Student: The target is a bacterial isochorismatase-like domain-containing protein.

Target sequence: MKPDKTAIVLIEYQNDFVSEGGAQHEAVRDVMRATNMLANSVALLDGARQAGLTILHVPISFAEGYPELSTRPYGILAGVIAARAFRRGSWGAQIADAMAPIDGEIVVEGKRGLDCFASTNIDFILRQHGITHLAIAGFLTNCCVESTMRSAYERGYHVATLIDCCATIGEEEQRVAITKDFPMFSLPMTGREFLAQFG

Starting binder: MSDFEQPEKLTEEQREDALKLIDYLFENYGESEDNNIEFDVDELKKKFGLKLTKEQAQIIADQFKVLKPFPKKDLIDLVFLVFS

Here is the predicted structure of the unmutated complex.
């Protein structure tokens, strides 16, 4: 596998999900724990750095009062507002120390929705770097990860979903996404299986 | 997916061995609270005389760690899809 055509997409490894005290941490903690998701993700990031992959960190954040969102929000974004999650400048919106970007890695700005492509310039960045292959990881398995997978698939990327590096709010949601949805639009694999392609 | 390297397909014997390995893992670790277990796949292959390659056995063990909270059938289905 050629590392210069491959990127990992690290979705929302922010304190509000990852860290004790984060606005959404309690919601994802049980799945994170059951899957060892954070430790697996740290190993993925370390291996991707050693392999020379393109690394995209894709945090979500909102200005005070959530002006970027509909004046009549519903669904999961209404829940984000209610939880006061991912406020720009807050500790909760910062990428967690364990997954912190380093020099040479890309922090994609502009994510205001679920799909990494919809509100950002990620597709422009991927094209400029000649990326044809994406491995997708992060939060939530059946939401932003799945939305991004579906968009990448439809845009013609070769997509892997990193099943031990994703977490959502419940075991059933995790199971359905990984076993039913991911295989329709990607090649599901573990982070170790993915990194083995570059070793 | 042609451009991510897919693992080597399972022979009919290897499909039986994959099922044996899956059964063993669920029987012995399906209710384990230790989510940091690292399996020695070379020892598992030797213990059960499995004709799986090291890569095939490692993939199954790694996927088990992800899917162990779920019904065994889900792991069987995903494993056979991955090696198809």
């Amino acid at each position: 596998m050629k590392p210069d055509k491959t990127a990992i997409v690290l979705i929302e490894y922010q304190n509000d999900f990852v860290s004790e005290g984060g606005a959404q941490h309690e919601a994802v903690r049980d799945v994170m724990r059951a899957t060892n998701m954070l430790a697996n993700s740290v190993a993925l990031l370390d291996g991707a750095r050693q392999a020379g992959l393109t690394i995209l960190h894709v945090p979500i954040s909102f200005a005070e009062g959530y002006p970027e969102l509909s004046t009549r929000p519903y669904g999961i974004l209404a829940g984000v507002i209610a939880a006061r999650a991912f406020r720009r400048g807050s500790w909760g919106a910062q990428i967690a120390d364990a997954m912190a970007p380093i020099d040479g890695e890309i922090v994609v700005e502009g994510k205001r929705g679920l799909d990494c492509f919809a509100s950002t310039n990620i597709d422009f960045i991927l094209r400029q770097h000649g990326i044809t292959h994406l491995a997708i990881a992060g939060f939530l398995t059946n939401c932003c990860v799945e939305s991004t997978m579906r968009s990448a698939y439809e845009r013609g990327y070769h997509v892997a979903t990193l099943i031990d590096c994703c977490a959502t709010i419940g075991e059933e949601e995790q199971r359905v996404a990984i076993t039913k949805d991911f295989p329709m639009f990607s090649l599901p694999m573990t982070g170790r299986e993915f990194l083995a392609q570059f070793g | 997916m042609s451009d991510f390297e897919q693992p080597e397909k399972l022979t009919e014997e290897q499909r039986e061995d994959a099922l044996k390995l899956i059964d063993y893992l669920f029987e012995n670790y399906g209710e384990s609270e230790d989510n940091n277990i690292e399996f020695d796949v070379d020892e598992l292959k030797k213990k059960f005389g499995l004709k799986l390659t090291k890569e095939q056995a490692q993939i199954i063990a790694d996927q088990f760690k992800v899917l162990k909270p779920f019904p065994k059938k889900d792991l069987i289905d995903l494993v056979f899809l991955v090696f198809s």

Tutor: All structures and outcomes here are computed predictions, with no experiment to confirm them.

Student: What happens with binder substitutions Phe4 to Val, Asn36 to Thr and Leu67 to Ser? Phe4, in a loop, nestles among target residues including His133, Val159 and Phe194. Binder Asn36 hydrogen-bonds to target Asn36, and Leu67 touches target Thr179.

Tutor: Predicted affinity decreases sharply, so the start remains our reference, the best design so far. No reliable binding arrangement emerges. Lost hydrophobic contact is a plausible cause, but no single substitution can be blamed.

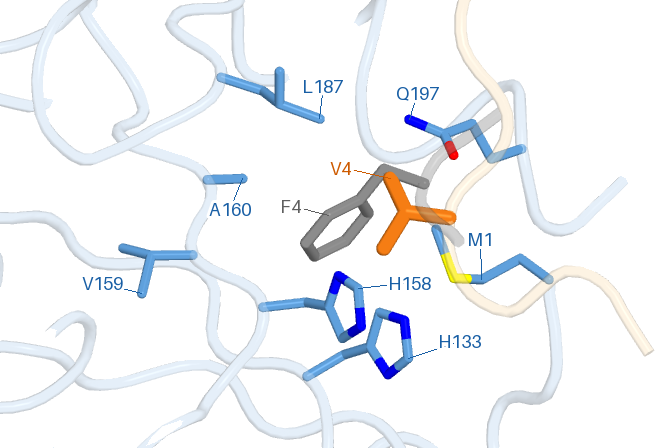
Phe4 to Val, with the old side chain gray, the new orange, and target residues including His133 and Val159 blue. In every panel, a dashed line is a polar contact in that particular model; a bond that most other predictions lack is treated as absent in the text.

Student: And Gln63 to Trp, in helix 3? The glutamine only grazes target Ile163, Thr190 and Glu193.

Tutor: This candidate is predicted to bind more tightly and becomes the reference. Trp63 rests against Ile163 and hydrogen-bonds to Glu193. Its large ring probably fills space the glutamine leaves empty, while still offering a polar NH.

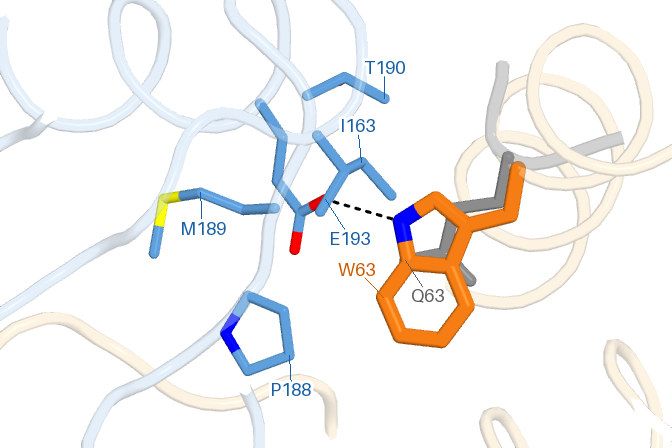
Gln63 to Trp, beside target Ile163, Thr190 and Glu193.

Student: What about Phe4 to Ser? Its ring now also reaches target Leu134 and Met189.

Tutor: The modelled interaction gets much weaker, and the binder has no dependable placement. Small, polar serine presumably cannot fill that largely hydrophobic pocket.

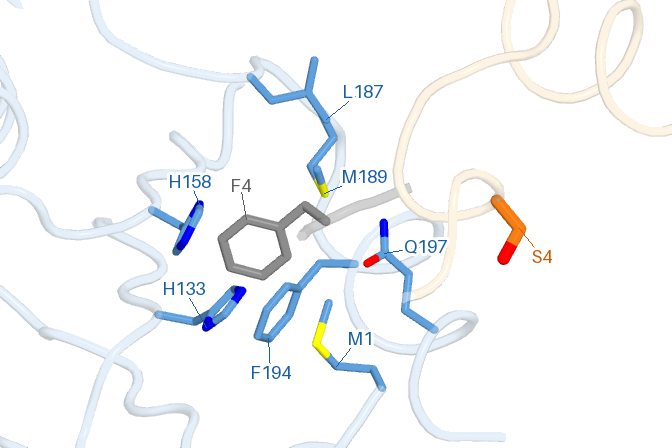
Phe4 to Ser, overlaid on the reference pose near target His133, Met189 and Phe194.

Student: Next come Asn35 to Thr and Leu67 to Asn. Loop residue Asn35 hydrogen-bonds to the backbone of target Arg33, while Leu67, in helix 3, meets target Thr179.

Tutor: Together they are predicted to weaken binding. Thr35 merely brushes target Ala34 and Asn36, and Asn67 hardly reaches target Ile163 and Ile178. Losing either original contact could be responsible.

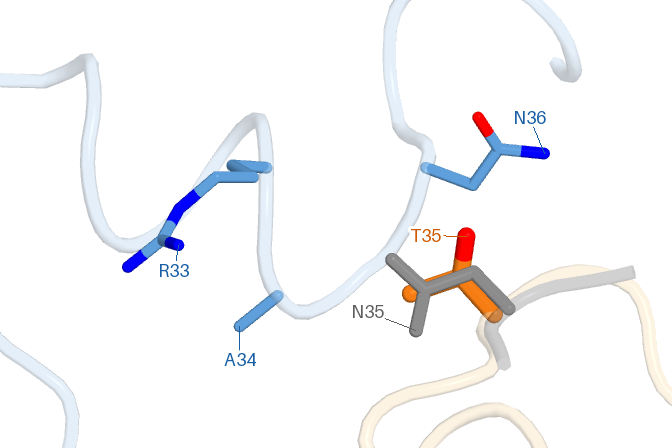
Asn35 to Thr, near target Arg33, Ala34 and Asn36.

Student: How does Glu5 to Phe fare? This loop residue makes a backbone hydrogen bond with target Gln197.

Tutor: Predicted affinity decreases, although Phe5 keeps the bond and adds packing against Gln197. Binder Asp62 now lies near the similarly charged target Glu193, which may contribute, but the local contacts don't explain the result.

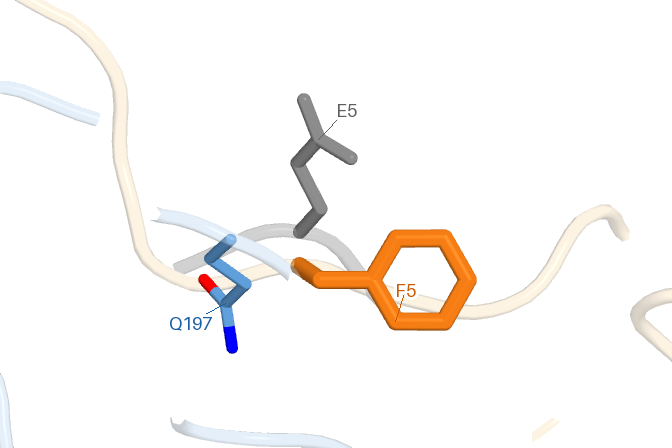
Glu5 to Phe, beside target Gln197.

Student: And Glu5 to Lys, at that same Gln197 contact, with Leu19 to Lys? Leu19, in helix 1, has no consistent target partner.

Tutor: The modelled interaction gets stronger, and both enter the reference. Lys5 keeps the backbone bond, Lys19 finds no steady partner, and binder Asp3 gains contact with target His158. These contacts don't reveal which lysine helps or why.

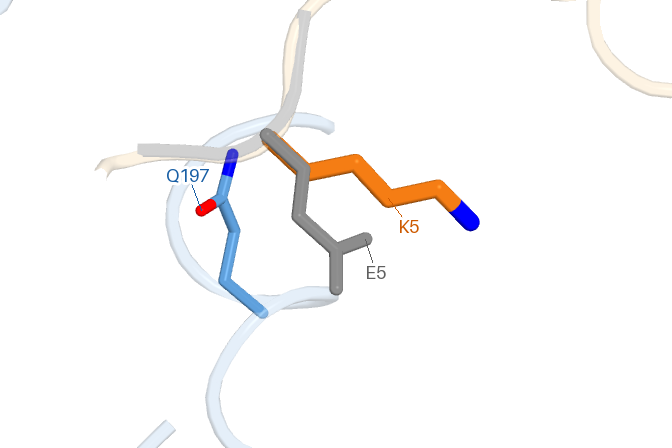
Glu5 to Lys, beside target Gln197.

Student: What does Ile59 to Arg do? The isoleucine, in helix 3, lies against target Glu193.

Tutor: It is predicted to weaken binding. Arg59 adds a salt bridge to Glu193, but contacts elsewhere disappear, including binder Asp3 with target His158. The longer side chain may shift the binder, costing more than the charge pair repays.

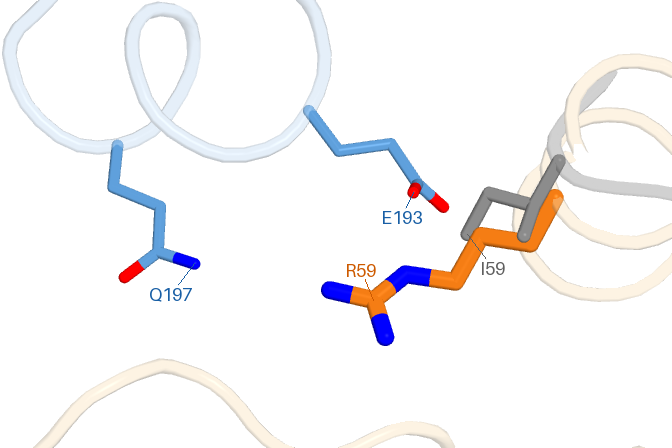
Ile59 to Arg, near target Glu193 and Gln197.

Student: And Ser2 to Asn? This loop serine has a backbone hydrogen bond to target His133.

Tutor: Predicted affinity is essentially unchanged, so the reference keeps Ser2. Asn2 makes the same bond, which probably depends little on the side chain.

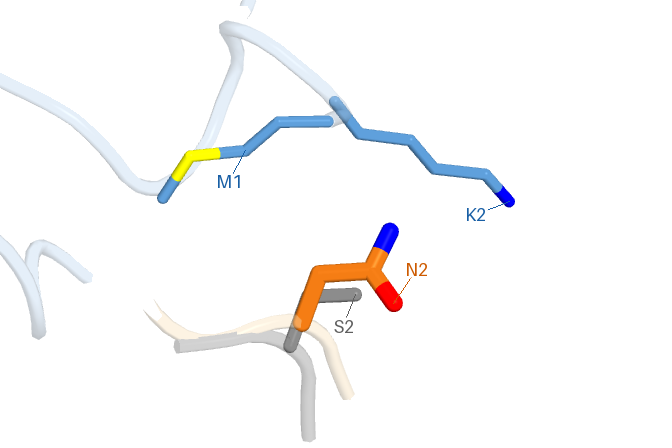
Ser2 to Asn, near target Met1 and Lys2.

Student: Consider Asp3 to Ala, Asp62 to Trp and Pro69 to Ile. Asp3 touches target His158, Asp62 in helix 3 forms a salt bridge with target Arg192, and loop residue Pro69 skims target Glu171.

Tutor: This candidate is predicted to bind more tightly and becomes the reference. Ala3 still touches His158, Trp62 lies against target Arg192 and Glu193, and Ile69 meets target Ala34 and Glu171. Broader packing may outweigh losing the salt bridge and the hydrogen bonds from binder Asn35 and Asn36, though the credit cannot be divided among the substitutions.

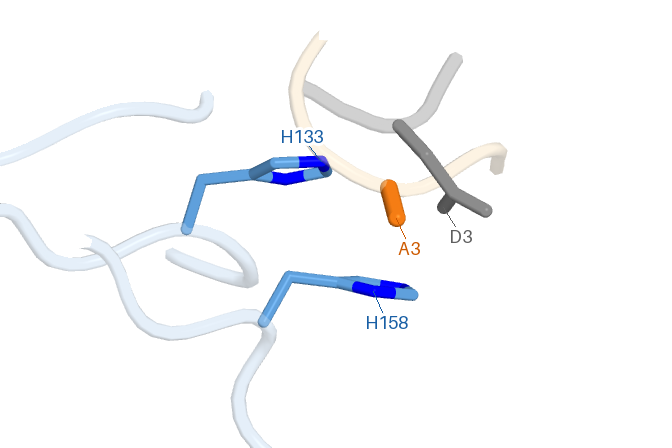
Asp3 to Ala, near target His133 and His158.

Student: What about Asp74 to Gly with Leu81 to Ser, both in helix 4? Asp74 forms a salt bridge with target Arg175, and Leu81 covers target Pro183.

Tutor: Predicted affinity decreases greatly, with no convincing complex. The pair removes a charge and a hydrophobic side chain, and glycine may also loosen the helix.

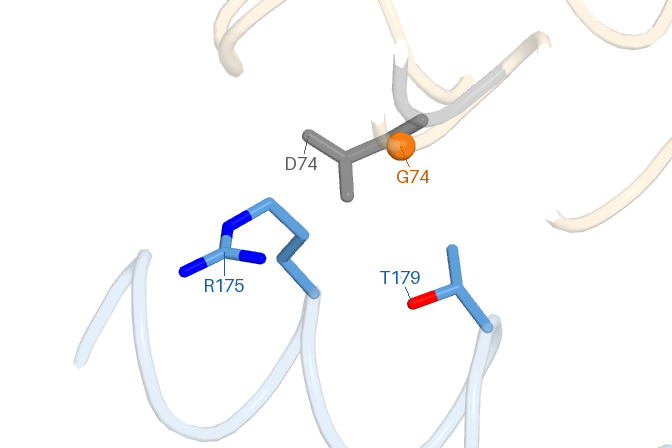
Asp74 to Gly, near target Arg175 and Thr179.

Student: And Asn35 to Glu, Asp74 to Asn and Val82 to Glu? The originals contact target Asn36, Arg175 and Pro188, respectively.

Tutor: The candidate is predicted to bind far more weakly, and its placement is uncertain. Neutralizing Asp74 or putting a charge against nonpolar Pro188 could be costly, but neither effect is isolated.

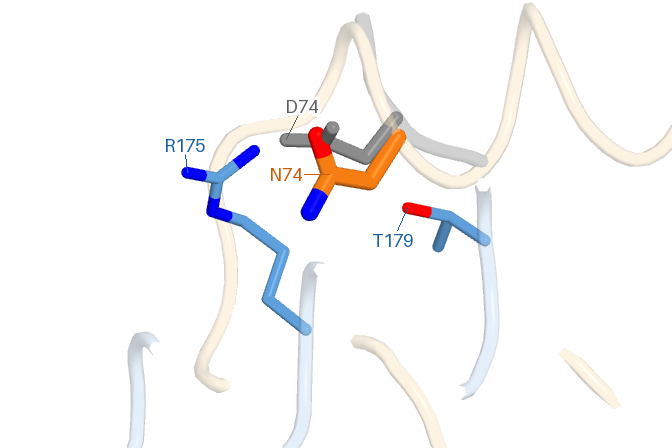
Asp74 to Asn, overlaid on the reference pose near target Arg175 and Thr179.

Student: How about Phe4 to Ser with Phe70 to Lys? Phe4 occupies its pocket, while loop residue Phe70 lies across target Glu171, Gln174 and Arg175.

Tutor: The modelled interaction gets much weaker, leaving no trustworthy contacts to read. Ser4 alone is already very damaging in an earlier reference, so this says little about Lys70.

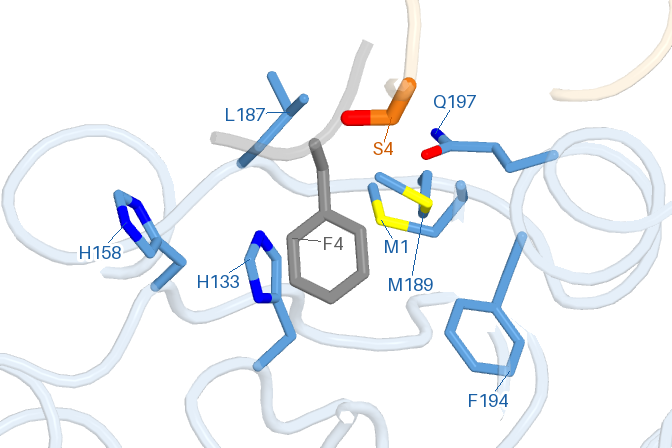
Phe4 to Ser, overlaid on the reference pose near target His133, His158 and Phe194.

Student: What follows from Gln6 to Met and Ile59 to Asn? Loop residue Gln6 touches target Leu187, and Ile59 still meets target Glu193.

Tutor: They are predicted to weaken binding severely, and no clear arrangement emerges. Alongside the arginine result, this suggests isoleucine suits position 59, although Met6 could also be responsible.

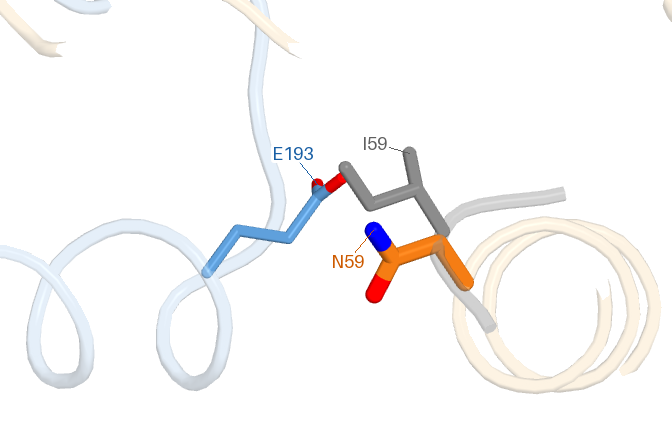
Ile59 to Asn, beside target Glu193.

Student: And Phe4 to Glu, Leu78 to Gly and Leu81 to Tyr? Beyond the Phe4 pocket, both leucines touch target Pro183, and Leu78 also reaches target Thr179.

Tutor: Predicted affinity decreases steeply, and the binder cannot be placed reliably. The pocket and the helix 4 contacts may both be disrupted.

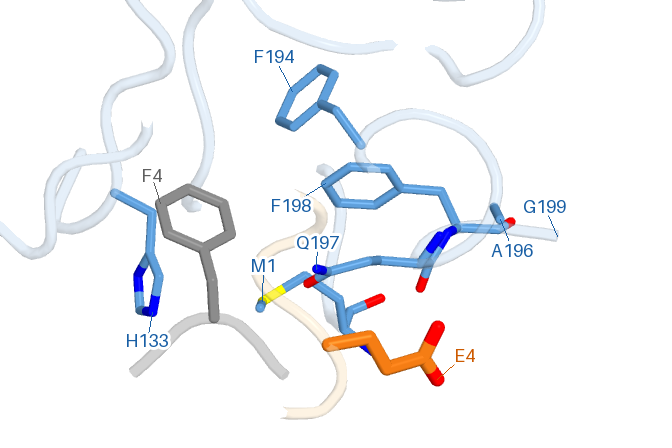
Phe4 to Glu, overlaid on the reference pose near target His133, Phe194 and Gln197.

Student: What about Phe4 to Glu alone, replacing the ring among target His133, Val159 and Phe194?

Tutor: It is predicted to bind much more weakly. Glu4 only grazes target Met1, and the backbone bonds from binder Ser2 and Lys5 vanish. Burying a charge there is probably unfavorable, and the ring seems to hold the neighboring loop in place.

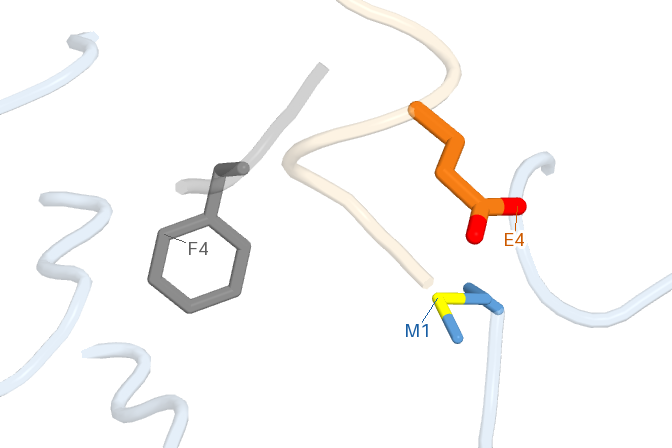
Phe4 to Glu near target Met1, with the old binder overlaid on the new pose.

Student: And Ala3 to Glu, Lys5 to Pro and Trp62 to Asp? Ala3 touches target His158, Lys5 bonds to target Gln197, and Trp62 covers target Arg192 and Glu193.

Tutor: The modelled interaction gets weaker. Glu3 still touches His158, and Asp62 regains the Arg192 salt bridge. Pro5, lacking a backbone NH, touches Gln197 without the hydrogen bond. Losing that bond or the tryptophan's packing could explain the decline.

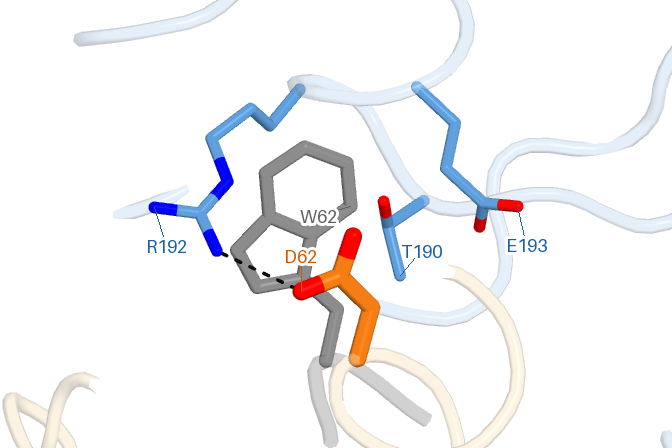
Trp62 to Asp, near target Thr190, Arg192 and Glu193.

Student: Which design is best overall?

Tutor: The reference carrying Asp3 to Ala, Glu5 to Lys, Leu19 to Lys, Asp62 to Trp, Gln63 to Trp and Pro69 to Ile. It is predicted to bind far more tightly than the start, with a confidently modelled interface.

Final binder: MSAFKQPEKLTEEQREDAKKLIDYLFENYGESEDNNIEFDVDELKKKFGLKLTKEQAQIIAWWFKVLKIFPKKDLIDLVFLVFS

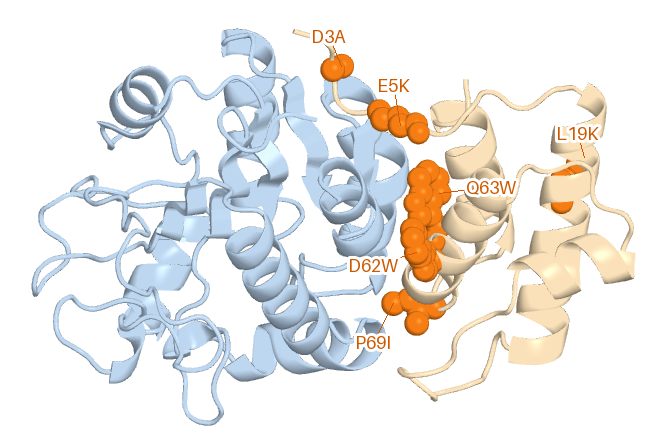
The final complex, with the target pale blue, the binder pale orange and substituted side chains as orange spheres.

Student: So what does this target want from a binder?

Tutor: The predictions favor an aromatic anchor, Phe4, in the target pocket around His133, Val159 and Phe194, flanked by backbone hydrogen bonds from binder positions 2 and 5. They also favor Trp63 against target Ile163 and Glu193, and isoleucine over arginine at 59.

Combined substitutions give less direct support for bulky Trp62 and Ile69, acidic Asp74 facing target Arg175, and hydrophobic Leu78, Leu81 and Val82 along target Pro183 and Pro188.

The predictions argue against small or charged residues at position 4, phenylalanine at 5, and stripping helix 4 of its contacting side chains. An added salt bridge does not guarantee higher predicted affinity, especially when packing is lost along with it.